# A nanobody against a DUF3168 domain-containing protein

Target, a DUF3168 domain-containing protein from a marine sediment metagenome: MNPPQKDIAEILVDQGSLSLIIGTNLFHTRMPDSPVDLVCIFDNPGAAPLLSYDKATSDYYFSSVSVQVRNTSYASAYSQLFAIFEFLHGESGIVEAGTLYMLIKALDDPRLLHYDENDNPVLLVNFEVQRRDN

Starting nanobody, numbered sequentially along the chain: QVQLQESGGGLVQAGGSLRLSCAASGSLLSKYIVDWDRQAPGKQRELVATITNKGATIYADSVKGRFTISRDNAKNTVYLQMNSLKPEDTAVYYCNAFIFLGLDEMVQYWGQGTQVTVSS

Modelled complex:
């Protein structure tokens, strides 16, 4: 089972209308210094998993991710983040790298997190990510 | 409330084929994720196959290439086509349908099972 931020990044790549490419404008786990305009996905604290005592039964994970957008323009960051929010919120039944993503649910609205040290806005939305390891 | 009924089980020789059906009443399966599980005597229940509401599929390694899960929404039915059957496939096969509504809240329904017996 991959970290959820890795799988969410791959799910976003598969949505061609978002124009996201891992390594170019989409990253996960660590936000690089460049490019300035990017999307980065982080893991958040989630709820306790439902784990079996054996490997014959599926395990259920209630993870959380943060989707963050950095841009030179607040308006451009907000527009891009809102498009990602509209795509992910309410998605269900996605299989990524053998993991079942049963529900992806937004926990909040797109909002400003902070301005970075170079005065670029960083916006975020948090998601609950309900997963099953098969 | 959703009720699930499995059918299509029976006795078959090794190398043979069976098709299991999971028919639903009371609600539409089209919005649910559907699993086929199996349980052999003295063993724990294991996942065999999954089909999602989007048509994506997952298979246990032991059945990959031999079993196919499919969905017919017009008949409100999910199928498990089982080819190249082996004696180790002998079990009671169950379907279940579920969806998560948020946090820890899951709606799940189970069928009563259908016996599959594969003789050598």

All structures and binding changes were computed, and none was measured in the laboratory.

## The surface around target Met102

Design 1 introduced p.Ile33Lys, p.Phe98Trp and p.Phe100Gln, and in silico it looked like a large downgrade from the parent, the best design so far. All three original side chains had rested on target Met102, with binder Ile33 also touching target Leu100. The variant could not be placed reliably, so its contacts were unknown, but polar groups may have suited this hydrophobic patch poorly.

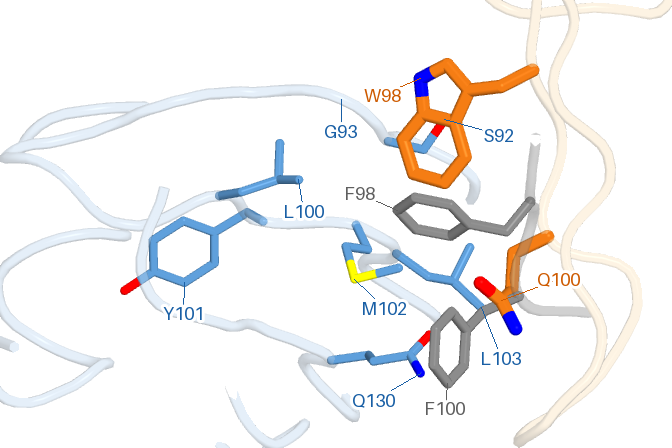
Mutations p.Phe100Gln and p.Phe98Trp near target Leu100, Met102 and Gln130, with old side chains gray, new ones orange and target residues blue. Only one of the repeated predictions is pictured each time, with dashes for its possible hydrogen bonds; some don't hold up in repeat predictions, and the text doesn't count them.

Design 2 combined p.Thr52Leu, p.Ile58Thr and p.Leu101Gly, and its predicted hold on the target was looser. In CDR2, binder Thr52 had hydrogen-bonded to the backbone of target Gly93, which leucine's side chain cannot do. The pose shifted, bringing binder Leu52 onto target Met102 and moving position 58 from target Val95 and Asn134 to Leu100. Binder Lys54 lost its salt bridge to target Glu91, and binder Gly101 made no lasting contact.

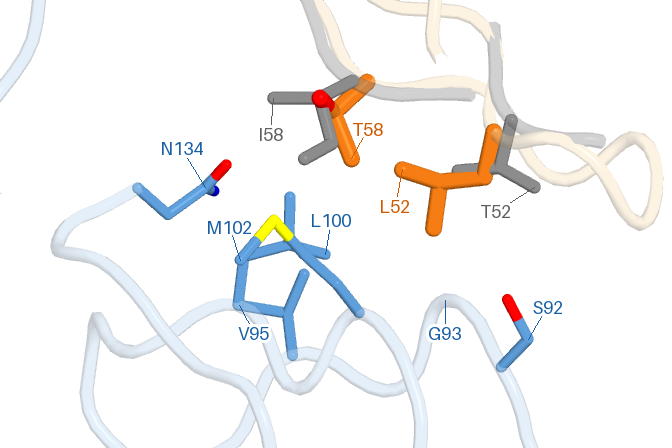
Mutations p.Thr52Leu and p.Ile58Thr near target Gly93, Val95, Leu100 and Met102, with the old binder laid onto the new pose.

## CDR2 at target Val95 and CDR3 at target Lys105

Design 3 carried p.Ala56Gln, p.Ile58Leu and p.Leu103Ile, and its modelled binding was improved. Binder Gln56 kept alanine's contact with target Val95 and added a hydrogen bond to its backbone. Binder Leu58 retained target Val95 and Asn134 while also reaching Gly98 and Leu100, perhaps because leucine branches farther from the main chain. In CDR3, binder position 103 went from faint contacts to lying against target His89 and Lys105. Credit could not be divided, and all three mutations entered the new parent.

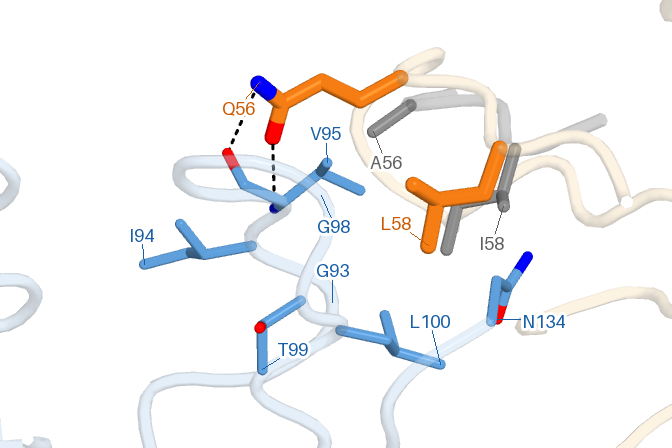
Mutations p.Ile58Leu and p.Ala56Gln beside target Val95, Gly98, Leu100 and Asn134.

For design 4, with p.Phe98Tyr, p.Asp104Leu and p.Met106Arg, the computed verdict was weakened binding. Binder Tyr98 traded phenylalanine's packing on target Met102 for a hydrogen bond to Arg132. Binder Leu104 gave up aspartate's salt bridge to target Lys105 and only grazed Phe62 and Gln130. Binder Arg106 newly hydrogen-bonded to target Tyr60, but the added bonds apparently did not offset the losses.

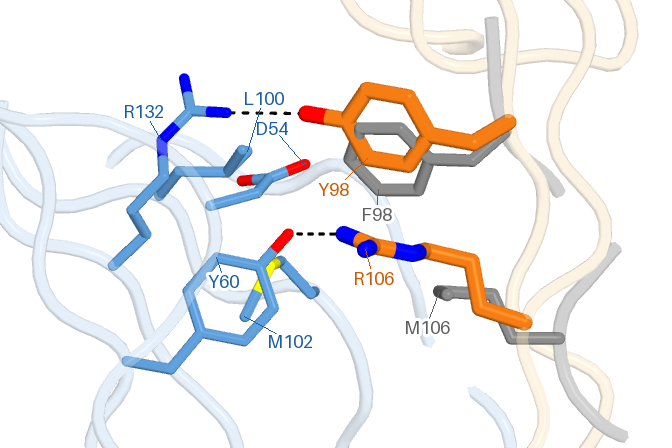
Mutations p.Phe98Tyr and p.Met106Arg near target Tyr60, Met102 and Arg132.

With p.Tyr59Gln, p.Phe100Leu and p.Ile103Thr in place, design 5 was predicted to bind more weakly than the parent. Binder Leu100 kept target Met102 but missed target Leu103, which the phenylalanine had covered. Binder Thr103 left target His89 and scarcely reached Lys105, while position 59 lost its faint touch on target Asn134. Binder Phe98 also slipped off target Met102, so thinner CDR3 packing was a plausible cause.

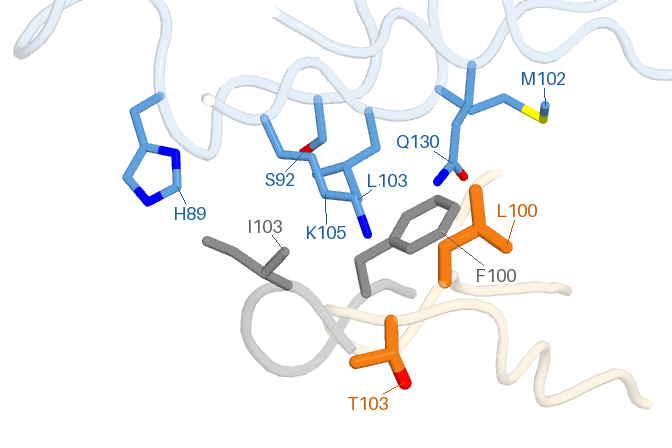
Mutations p.Phe100Leu and p.Ile103Thr near target His89, Met102, Leu103 and Lys105.

## The target's Glu91 to Val95 segment and Arg132

In design 6, the expected effect of p.Asn53Tyr, p.Thr57Phe and p.Asp104Tyr was weaker binding. Binder Tyr53 turned a marginal contact with target Ser92 into packing and a backbone hydrogen bond, but its neighbours Thr52 and Lys54 lost their bonds to the target backbone. Binder Phe57 remained peripheral, and Tyr104 forfeited the salt bridge to target Lys105. The gain at one position may have been paid for next door.

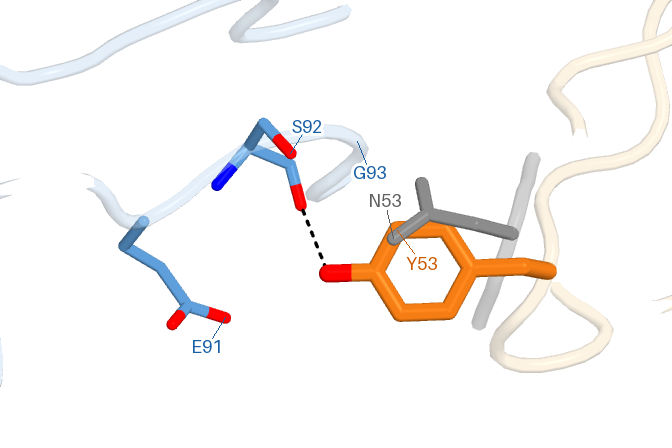
Mutation p.Asn53Tyr beside target Glu91, Ser92 and Gly93.

Design 7 brought p.Asp35Val, p.Thr52Ser and p.Ile103Arg, which in silico looked like a wash. Binder Ser52 preserved threonine's hydrogen bond to target Gly93, consistent with a small hydroxyl side chain sufficing there. Binder Val35 could not keep the salt bridge to target Arg132, but the pose shifted and binder Asp37 took it over, possibly compensating. Binder Arg103 lost isoleucine's packing and merely brushed target Lys105. The parent was retained.

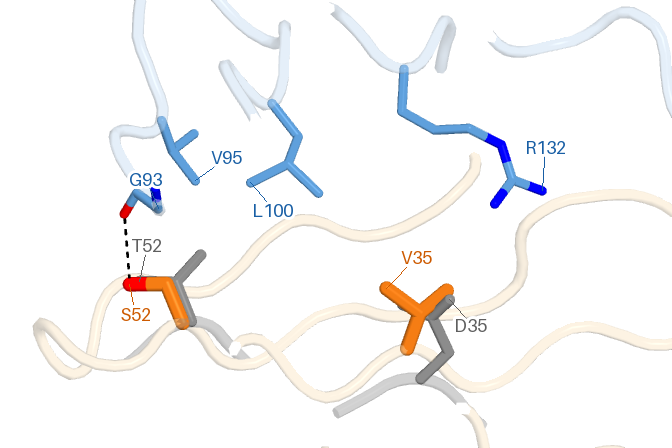
Mutations p.Thr52Ser and p.Asp35Val near target Gly93, Leu100 and Arg132.

Design 8 made the changes p.Gln56Arg, p.Leu101Asp and p.Ile103Ser, and its modelled grip was looser. Binder Arg56 reproduced glutamine's contacts with target Val95, and position 101 stayed clear of the target. Binder Ser103 lost the packing on target His89 and Lys105. That was the visible cost, although design 7 had lost it too without a net penalty, so the new charges may also have mattered.

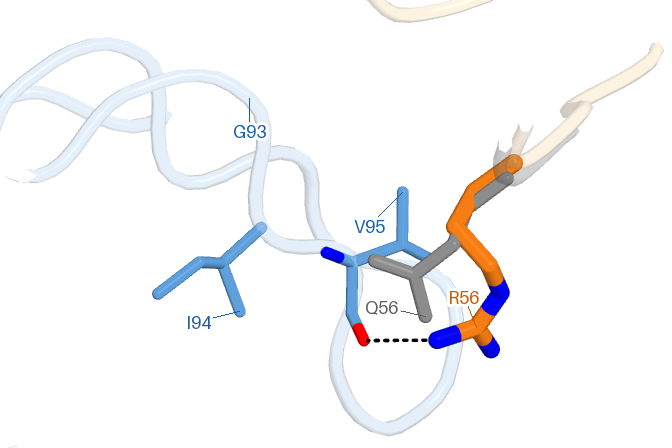
Mutation p.Gln56Arg beside target Gly93, Ile94 and Val95.

## The CDR3 loop and target Leu103

Design 9 joined p.Ile99Arg, p.Gly102Pro and p.Asp104Leu, and its predicted binding was improved. Binder Leu104 exchanged the salt bridge to target Lys105 for packing against that lysine and target Leu103. Lysine's long hydrocarbon stem can serve as a nonpolar partner in this way. Binder positions 99 and 102 had no stable contact before or after. Because the same leucine had not packed there in design 4, its setting probably mattered, with proline perhaps stiffening the loop. All three mutations were carried forward in the new parent.

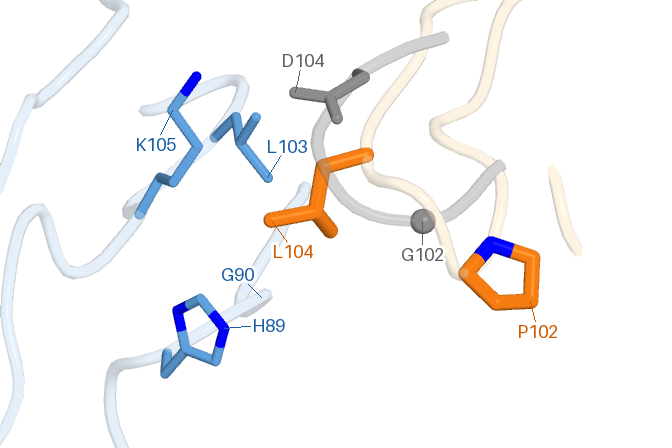
Mutations p.Asp104Leu and p.Gly102Pro near target His89, Leu103 and Lys105.

## CDR2 from target Glu91 to Asn134

For design 10, bearing p.Lys54Asn, p.Gln56Tyr and p.Leu58Val, the computed verdict was greatly weakened binding. Binder Asn54 bonded to the backbone of target Ser92 but lost lysine's salt bridge to Glu91 and its packing on Gly93 and Ile94. Binder Tyr56 lay on target Ile94 and Val95 without glutamine's hydrogen bond, and the shorter Val58 no longer reached target Gly98 or Leu100. Losing three CDR2 anchors together probably explained the size of the drop.

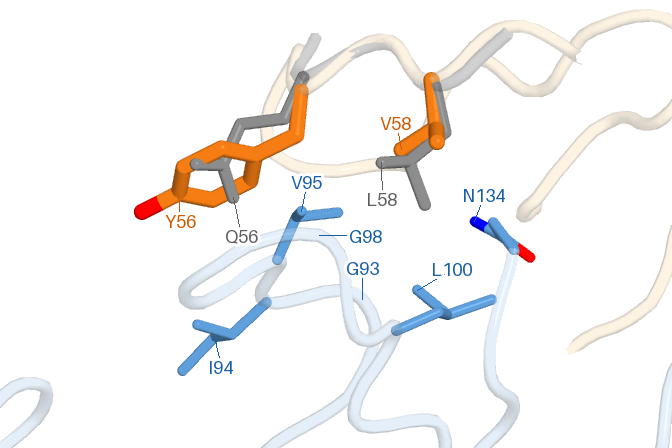
Mutations p.Leu58Val and p.Gln56Tyr near target Ile94, Val95, Gly98 and Leu100.

With p.Lys54Arg, p.Tyr59Lys and p.Leu104Pro, design 11 was expected to bind less strongly than the parent. Binder Arg54 kept lysine's contacts and added a hydrogen bond to the backbone of target Ser92. However, binder Lys59 lost the bond that the Tyr59 backbone had made to target Asn134, and binder Pro104 kept target Lys105 but lost target Leu103. These losses seemed likelier causes than the arginine.

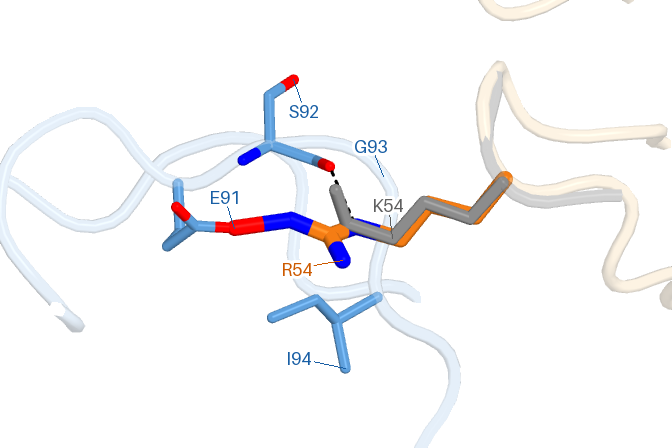
Mutation p.Lys54Arg beside target Glu91, Ser92, Gly93 and Ile94.

In design 12, the predicted effect of p.Ile33Val, p.Asp35Ser and p.Leu58Ile was much weaker binding. Binder Val33 retreated from target Gly93, and binder Ile58 touched target Thr99 while losing Leu100 and Asn134. Binder Ser35 dropped the salt bridge to target Arg132, which again passed to binder Asp37. Unlike in design 7, binder position 52 also lost its hydrogen bond to target Gly93, suggesting a wider disturbance than a substitute salt bridge could cover.

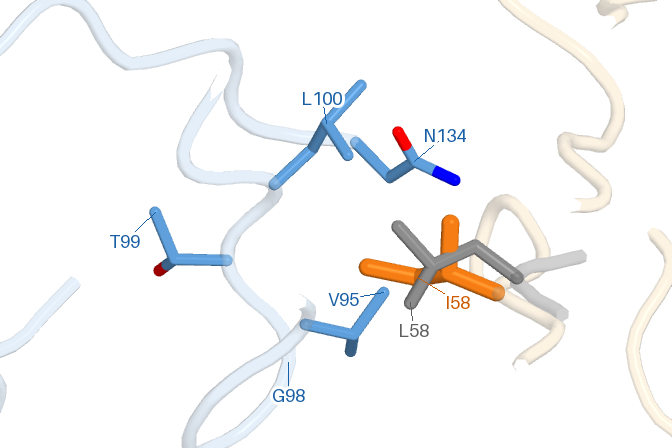
Mutation p.Leu58Ile among target Val95, Gly98, Thr99, Leu100 and Asn134.

## The two loops along the target's strands

Design 13 contained p.Phe98Ile, p.Phe100Leu and p.Leu104Tyr, and in silico it looked like a large downgrade. Binder Ile98 left target Met102 and only skimmed Tyr60 and Arg132. Binder Leu100 and Tyr104 kept their predecessors' partners on the target, Met102 and Leu103 for the first and Leu103 and Lys105 for the second. Removing two aromatic rings may have spoiled the fit, though the contacts explained only part of the decline.

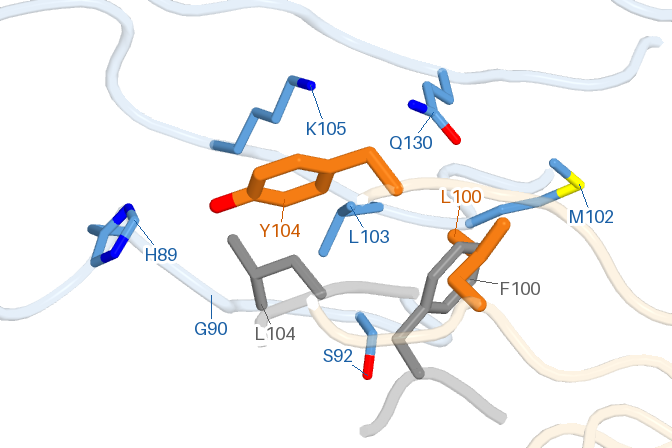
Mutations p.Phe100Leu and p.Leu104Tyr near target Met102, Leu103 and Lys105.

Design 14 introduced p.Gln56Asp, p.Phe98Tyr and p.Leu104Glu, and its computed hold was far looser. Binder Asp56 kept glutamine's contacts with target Val95, and binder Tyr98 stayed on target Met102 while adding a hydrogen bond to Arg132. Binder Glu104 formed a salt bridge with target Lys105 but lost target Leu103. The contacts did not account for so large a fall, although stripping water from two new carboxylates could have been costly.

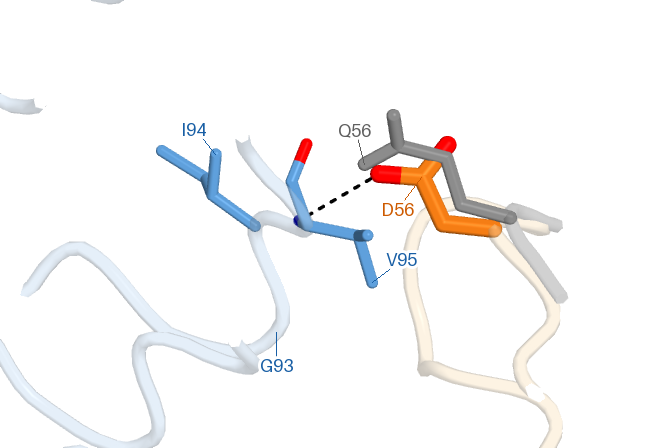
Mutation p.Gln56Asp beside target Gly93, Ile94 and Val95.

Design 15 combined p.Asn53Gln, p.Gln56Ala and p.Leu104Asp, and its modelled binding was impaired. Binder position 53 remained marginal, and Ala56 lost the hydrogen bond to the backbone of target Val95. Binder Asp104 left target Leu103, regained the Lys105 salt bridge and contacted Phe62 and Gln130, but came close to the like charge of target Glu128. Both reversions pointed toward the value of the earlier mutations without isolating either.

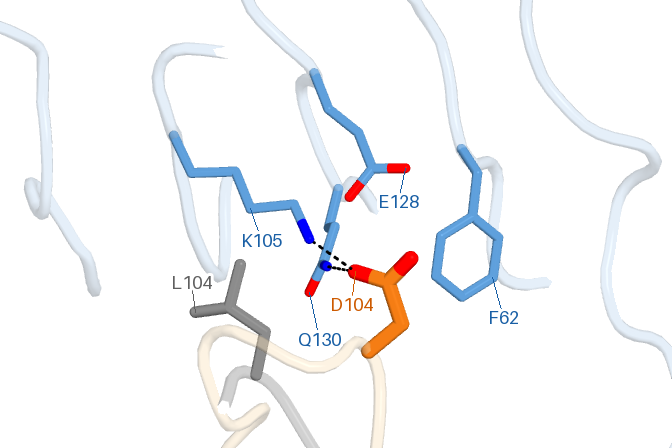
Mutation p.Leu104Asp near target Phe62, Lys105, Glu128 and Gln130, with the old binder laid onto the new pose.

For design 16, with p.Thr52Lys, p.Leu58Tyr and p.Tyr59Val, the prediction was severely weakened binding. No trustworthy pose emerged. In the parent, binder Thr52 had bonded to target Gly93, Leu58 had fitted among target Val95, Gly98, Leu100 and Asn134, and the Tyr59 backbone had bonded to target Asn134. Larger side chains at binder positions 52 and 58 may have crowded these sites.

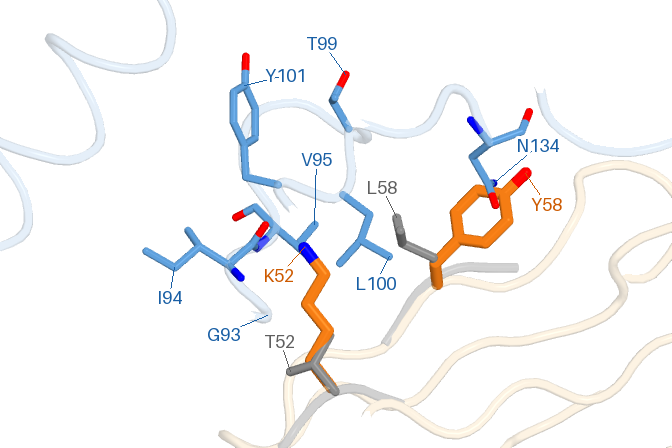
Mutations p.Leu58Tyr and p.Thr52Lys near target Gly93, Val95, Leu100 and Asn134, with the variant laid onto the parent's pose.

## The whole interface

The best overall was design 9, which carried p.Ala56Gln, p.Ile58Leu, p.Ile99Arg, p.Gly102Pro, p.Leu103Ile and p.Asp104Leu. It was predicted to bind far better than the starting nanobody, with a confidently modelled interface.

Final sequence: QVQLQESGGGLVQAGGSLRLSCAASGSLLSKYIVDWDRQAPGKQRELVATITNKGQTLYADSVKGRFTISRDNAKNTVYLQMNSLKPEDTAVYYCNAFRFLPILEMVQYWGQGTQVTVSS

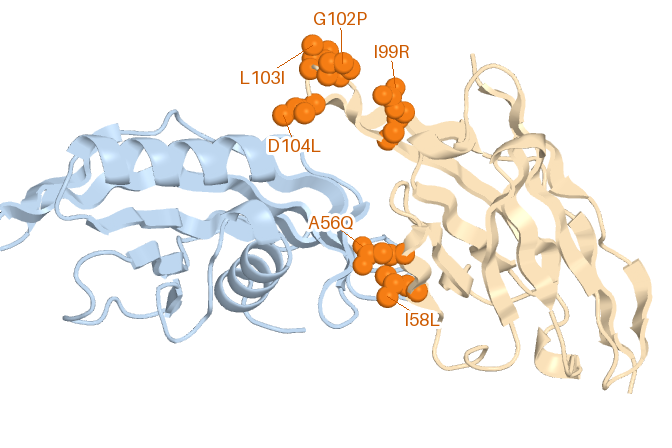
The final complex, with the target pale blue, the binder pale orange and side chains that differ from the start as orange spheres.

Because mutations always came in groups, the preferences at single positions remained inferences. In CDR2, the predictions favored a small hydroxyl side chain at binder position 52 for the backbone of target Gly93, and a long positive one at 54 for target Glu91. They also favored binder Gln56 against target Val95, Leu58 reaching target Gly98 and Leu100, and Tyr59 beside target Asn134. Target Arg132 was paired with a binder carboxylate, Asp35 in the best design, while binder Ile33 rested on target Gly93.

In CDR3, the predictions favored phenylalanines at binder positions 98 and 100 over target Met102. They favored leucine at 104 against target Leu103 and Lys105, in a loop that also held Arg99 and Pro102. They disfavored designs with bulky residues at binder position 52, anything tried in place of Leu58, or replacements for either phenylalanine. Extra hydrogen bonds and salt bridges were generally not rewarded when they came at the expense of nonpolar packing.